The target was a response regulator transcription factor from Alcaligenaceae.

Target sequence: MQKTPVLLVSRDSALRQHWLGIENEVYEIDQAQSIIQARQWAEKHPNGLMLIDIALVDFSGTYWQQLLAHPTVHSLVGSLSPSDPEGQEMLVAGAKAYFHAYSPTSVIDTMLQQVHGGNIWVGQSLLSRLLSQVSAKLSEAAPEPATAWQQGLTPREIEVAQRAALGHPNALIAVDLGITERTVRAHLSAVFEKLGVADRLMLALKVHGVG

Starting minibinder: MRLTAAQQRRLLRFRDSMLSYLERQEPGSDHVVIERDERRIFRFILRILQEIRRADAAARRRR

Computed backbone of the complex, before any changes:
Amino acid sequence: MQKTPVLLVSRDSALRQHWLGIENEVYEIDQAQSIIQARQWAEKHPNGLMLIDIALVDFSGTYWQQLLAHPTVHSLVGSLSPSDPEGQEMLVAGAKAYFHAYSPTSVIDTMLQQVHGGNIWVGQSLLSRLLSQVSAKLSEAAPEPATAWQQGLTPREIEVAQRAALGHPNALIAVDLGITERTVRAHLSAVFEKLGVADRLMLALKVHGVG
Amino acid sequence: MRLTAAQQRRLLRFRDSMLSYLERQEPGSDHVVIERDERRIFRFILRILQEIRRADAAARRRR
Repeated sequence: MQKTPVLLVSRDSALRQHWLGIENEVYEIDQAQSIIQARQWAEKHPNGLMLIDIALVDFSGTYWQQLLAHPTVHSLVGSLSPSDPEGQEMLVAGAKAYFHAYSPTSVIDTMLQQVHGGNIWVGQSLLSRLLSQVSAKLSEAAPEPATAWQQGLTPREIEVAQRAALGHPNALIAVDLGITERTVRAHLSAVFEKLGVADRLMLALKVHGVG
Repeated sequence: MRLTAAQQRRLLRFRDSMLSYLERQEPGSDHVVIERDERRIFRFILRILQEIRRADAAARRRR
């Protein structure tokens, strides 16, 4: 089995020494001290992995963006002072991970294995921030009263729609309301028609006040 | 700035997908792994959020 190429990219020799702690028979490790060296390395190592010190990122230039967006080489960006806005920016640019540069080497190794498998490593705080941004935009899109969607629906249709919008499967709705699944489907069909929505996802938007 | 119906559908699907990932995580974990099948959707939503922020900033400058 061929070793996985890994490049450690930083001007900070202490940081590169910390990252070298991942060394084992799985990795073929190289070092670089500039984005230019990293780009040259990436041209020679398709499907390689790079640990990039964010201190090398020059936000006024475009070379780092081209590196992070590389089609076959995956970049993992480390920071000594991580922040969620910075992490979001790195992920938008194409990074597959954003992490504290001095994370334990066992964590970095797990992260490398996940990214090598084609996955993206996201901090839970950053994901929560993204969810908050989505929720805020969904709320702004629907300034209607919380019950406006109920106009024109029968009481039974409202009860079915509310539960469907919470993600309850038809079988649970049927048991909860003391009716059959066939009756639940009939109510949902009527709800979809009356509200002008195509599916349960759009129904959830209407019920939760997002449009 | 109001979202289009298409943008709303994409944001809701993103929210549901991310809530599912958070629910599957071990208690005390500090990260989530977005699997290969969903990484393109994840990056696309990040771009949409960034573009919305830029549009909102542009609208504020016209004040």

All structures and binding effects here were computed rather than measured, and may be mistaken.

## Position 30

The first variant had asparagine in place of Asp30, a binder loop residue that hydrogen-bonded to the target's Gln124, backbone to backbone. Relative to the starting design, the initial incumbent, predicted binding was essentially unchanged. Asparagine kept the bond, which needs no side-chain charge.

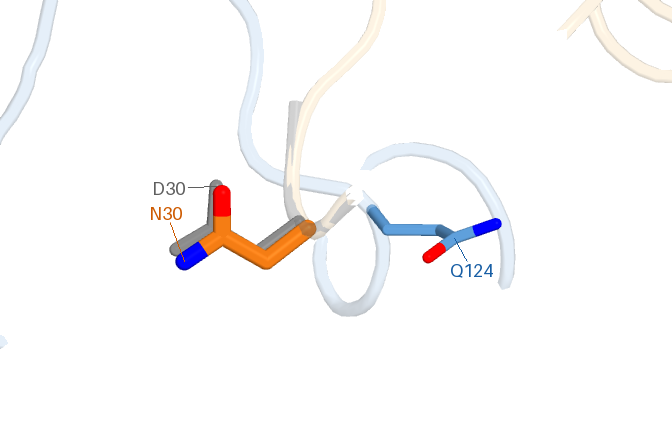
Asparagine in place of Asp30 beside Gln124, with the old side chain gray, the new one orange and target residues blue. In every panel, a dashed line is a polar contact in that particular model; only those that persist from model to model count as bonds in the text.

## Position 13

Glutamine went in place of Arg13, which sat in the binder's first helix without lasting target contact. Checked in silico, this looked like a wash. Glutamine stayed clear of the target too, probably leaving little to gain or lose.

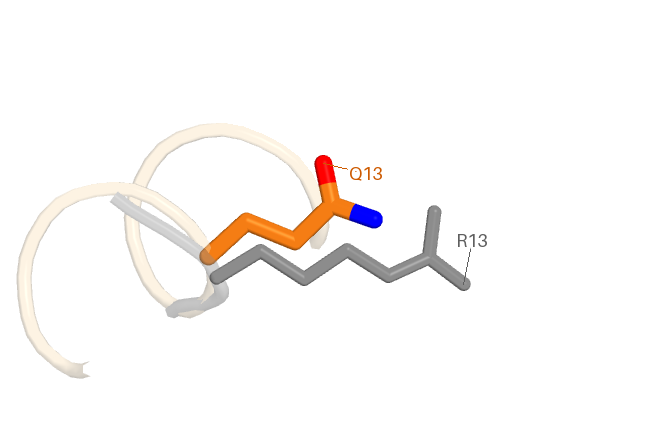
Glutamine in place of Arg13, with no target residue near enough to draw.

## Position 12

Next came glutamine in place of Leu12, which rested against the target's Leu138. The prediction was that this binder might well hold on just as before. Glutamine still met Leu138, suggesting that the contact tolerated a polar side chain.

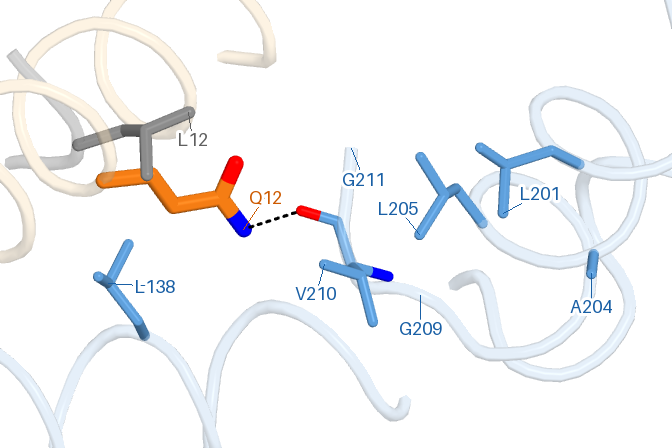
Glutamine in place of Leu12, with target residues including Leu138, Ala204 and Leu205.

## Position 8

This variant carried arginine in place of Gln8, a first-helix residue that only grazed the target's Leu138 and Ala141. Predicted binding improved, and the variant became the incumbent. Arginine hydrogen-bonded to the backbone of Leu138 and lay against that residue and the target's Pro143. Its longer reach probably let it donate to a carbonyl at the end of the target helix.

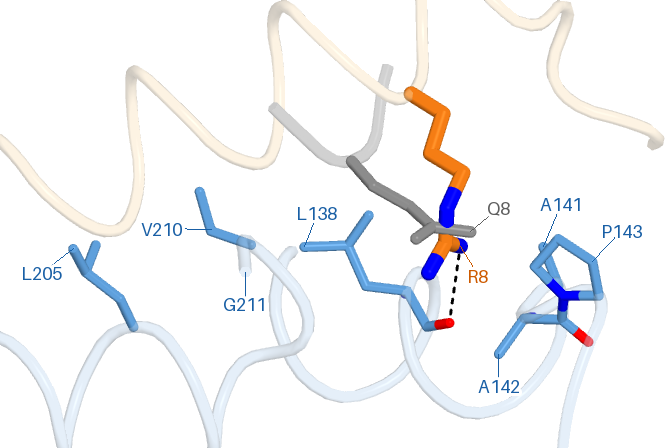
Arginine in place of Gln8, with target residues including Leu138, Ala141 and Pro143.

## Positions 25 and 36

Two loop changes came together: threonine in place of Gln25, which brushed the target's Gln124, and tyrosine in place of Arg36, which hydrogen-bonded to the target's Gly117 backbone and, through its own backbone, to Asn119. In silico, the pair looked like a downgrade and was dropped. Threonine made no stable contact, while tyrosine kept the Asn119 bond and leaned on the target's Gly118 but lost the Gly117 bond. Either change could have been responsible.

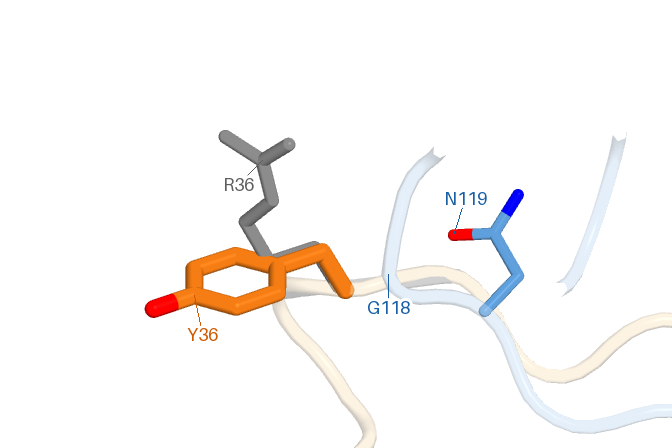
Tyrosine in place of Arg36, with the target's Gly118 and Asn119.

## Positions 15 and 30

Valine in place of Arg15, which lay across the target's Leu131 and Leu138, was paired with tyrosine in place of Asp30, the backbone partner of the target's Gln124. This binder was predicted to grip less avidly than the incumbent. Tyrosine preserved the backbone bond, but valine reached only Leu131, and the binder's Met18 lost touch with the target's Leu127. Thinner coverage of these leucines was a plausible cause, though neither change was tested alone.

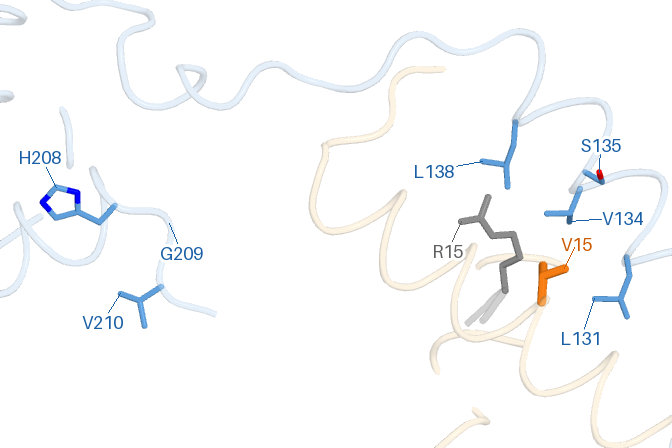
Valine in place of Arg15, with target residues including Leu131, Val134, Ser135 and Leu138.

## Position 53

Leucine went in place of Arg53, in the binder's second helix, which had only fleeting contact with the target's Gln88. Relative to the incumbent, computed binding held steady. Leucine settled against the target's Gln133, while contacts elsewhere came and went, apparently to no net benefit.

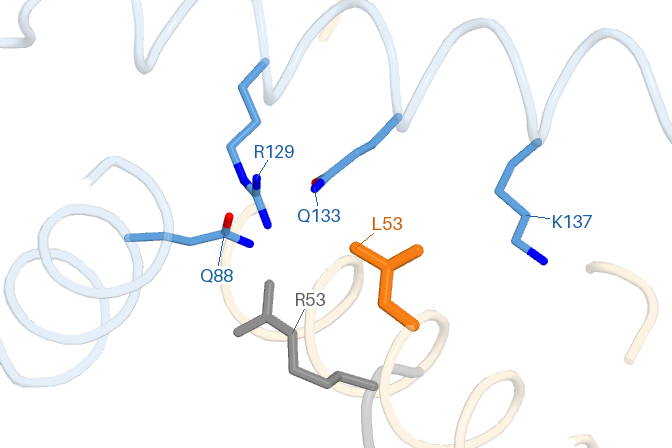
Leucine in place of Arg53, with the target's Gln88, Arg129, Gln133 and Lys137.

## Positions 19 and 22

The first helix received arginine in place of Leu19, which touched the target's Leu131, and methionine in place of Leu22, which touched the target's Gln124 and Leu127. Checked in silico, the pair looked like an upgrade, and both were carried forward. Methionine kept the same partners, while arginine merely skimmed the target's Leu131, Ser132 and Ser135. Elsewhere, the binder's Arg15 gained a hydrogen bond to Ser135, and its Ile45 met the target's Val134. These indirect gains may have helped, but neither change could be credited separately.

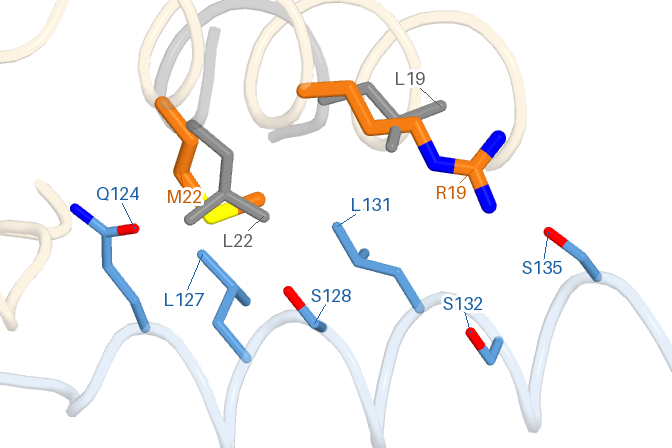
Arginine in place of Leu19 and methionine in place of Leu22, with target residues including Gln124, Leu127, Leu131 and Ser135.

## Position 31

This variant had tyrosine in place of His31, a residue on the binder's strand that rested on the target's Trp121. With tyrosine, the modelled binder held the target less avidly, so histidine stayed. The new ring touched both Trp121 and the target's Gly123, so lost contact did not explain the result. Its bulk may have fitted poorly beside the paired strands.

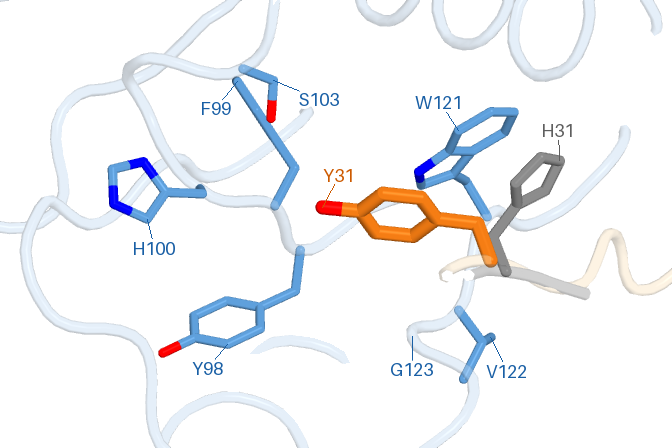
Tyrosine in place of His31, with target residues including Trp121, Val122 and Gly123.

## Position 52

Alanine went in place of Ile52, a second-helix residue lying against the target's Lys137. Predicted binding improved, making this the incumbent. Alanine still touched Lys137, and the contacts offered no explanation. Its stronger preference for helices than the branched isoleucine was one possibility.

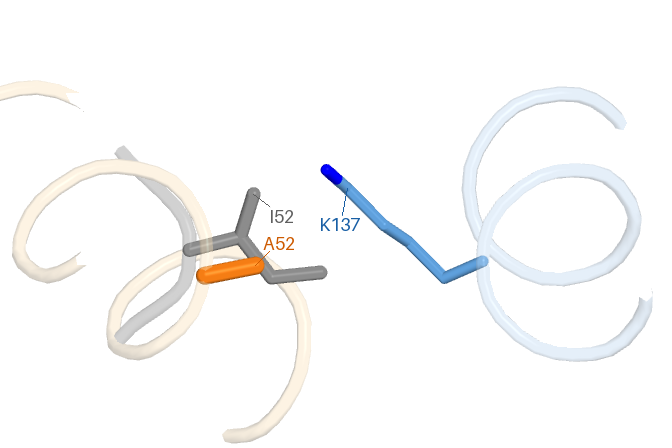
Alanine in place of Ile52, with the target's Lys137.

## Position 45

Next was methionine in place of Ile45, a second-helix residue by then only loosely in touch with the target's Leu130, Leu131 and Val134. In silico it looked like an upgrade, and it joined the incumbent. Methionine nestled against Leu130 and Val134, although the binder's Phe42 lost contact with the target's Leu91 and Leu127. The longer, flexible side chain probably filled this hydrophobic patch better.

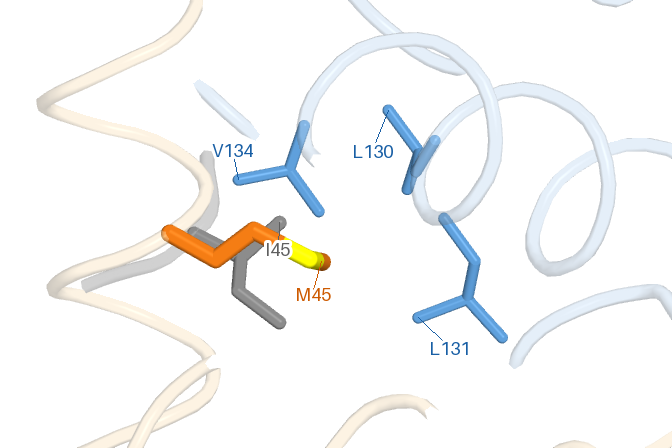
Methionine in place of Ile45, with the target's Leu130, Leu131 and Val134.

## Position 50

Glutamate went in place of Gln50, which leaned on the target's Val92. The binder was expected to hold about as well as before, and the incumbent stood. Glutamate, similar in shape, kept that contact, and its charge seemed to matter little.

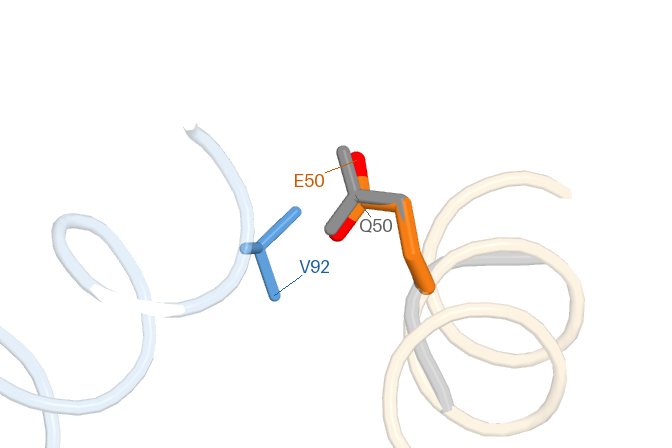
Glutamate in place of Gln50, with the target's Val92.

## Positions 42 and 50

Leucine in place of Phe42, which spanned the target's Ile120, Val122 and Leu130, came with phenylalanine in place of Gln50, the neighbor of the target's Val92. Relative to the incumbent, predicted binding deteriorated. The new phenylalanine still met Val92, but leucine reached only Ile120. Losing the ring that bridged the target's strand and helix was the likelier cause, though the pairing left this unproven.

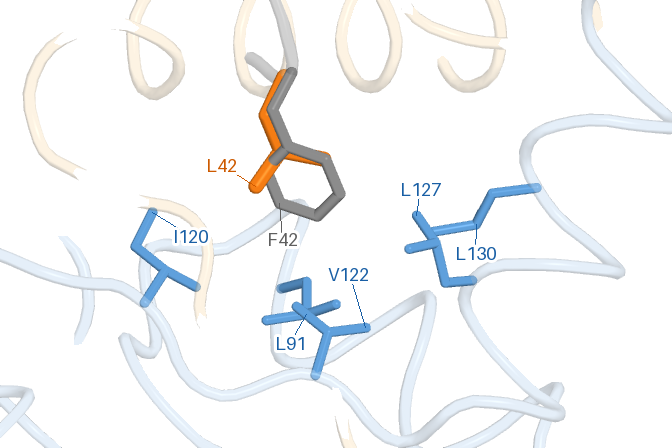
Leucine in place of Phe42, with the target's Leu91, Ile120, Val122, Leu127 and Leu130.

## Position 33

The binder's strand took isoleucine in place of Val33, which touched the target's Gln114 and Asn119. Computationally, this looked like a wash, and valine remained. Isoleucine kept those partners and also reached the target's Trp121, apparently too small an addition to matter.

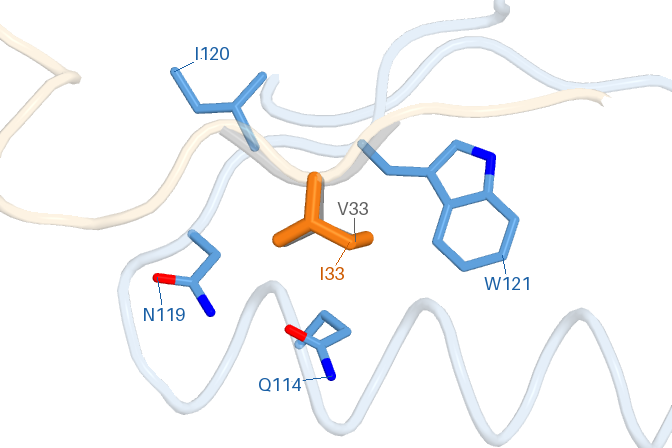
Isoleucine in place of Val33, with the target's Gln114, Asn119, Ile120 and Trp121.

## Position 39

Leucine went in place of Arg39, a second-helix residue that hydrogen-bonded to the target's Gly118 backbone and lay against Gly118 and Ile120. The prediction was that it might well bind just as before, so arginine stayed. Leucine kept only the Ile120 contact, suggesting that the hydrogen bond was dispensable or offset by hydrophobic packing.

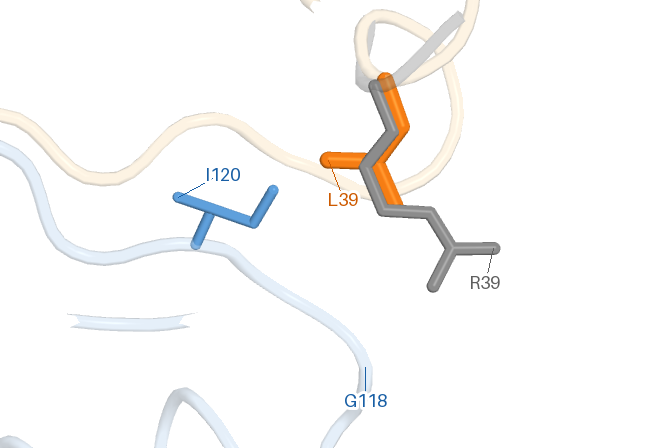
Leucine in place of Arg39, with the target's Gly118 and Ile120.

## The resulting design

The best design carried Arg8, Arg19, Met22, Met45 and Ala52. It was predicted to bind far better than the starting design, with a confidently modelled interface.

Final minibinder: MRLTAAQRRRLLRFRDSMRSYMERQEPGSDHVVIERDERRIFRFMLRILQEARRADAAARRRR

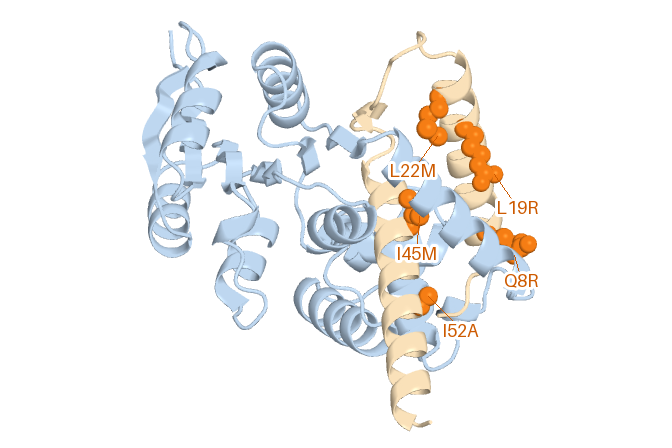
The final complex, with the target pale blue, the binder pale orange and side chains that differ from the start as orange spheres.

## What the target wants

The predictions favored a binder that paired with the target's strand and covered the adjoining hydrophobic helix. Binder residues Asp30, Val32 and Ile34 supplied backbone hydrogen bonds to the target's Gln124, Val122 and Ile120. Nonpolar side chains, notably the binder's Met18, Met22, Phe42, Met45, Leu46 and Leu49, together covered the target's Leu127, Leu130 and Val134, with Phe42 also reaching the strand.

The preferred features were a long hydrogen-bond donor at binder position 8, flexible methionine at 45, small alanine at 52, and Arg19 together with Met22. Positions 12, 13, 33, 39 and 53 tolerated the replacements tried, as did 30 and 50 when the shape stayed similar.

The predictions argued against tyrosine at 31. Less certainly, since these changes came in pairs, they also discouraged shortening Arg15 or Phe42, placing aromatic rings at 30 or 50, and replacing Gln25 and Arg36 together.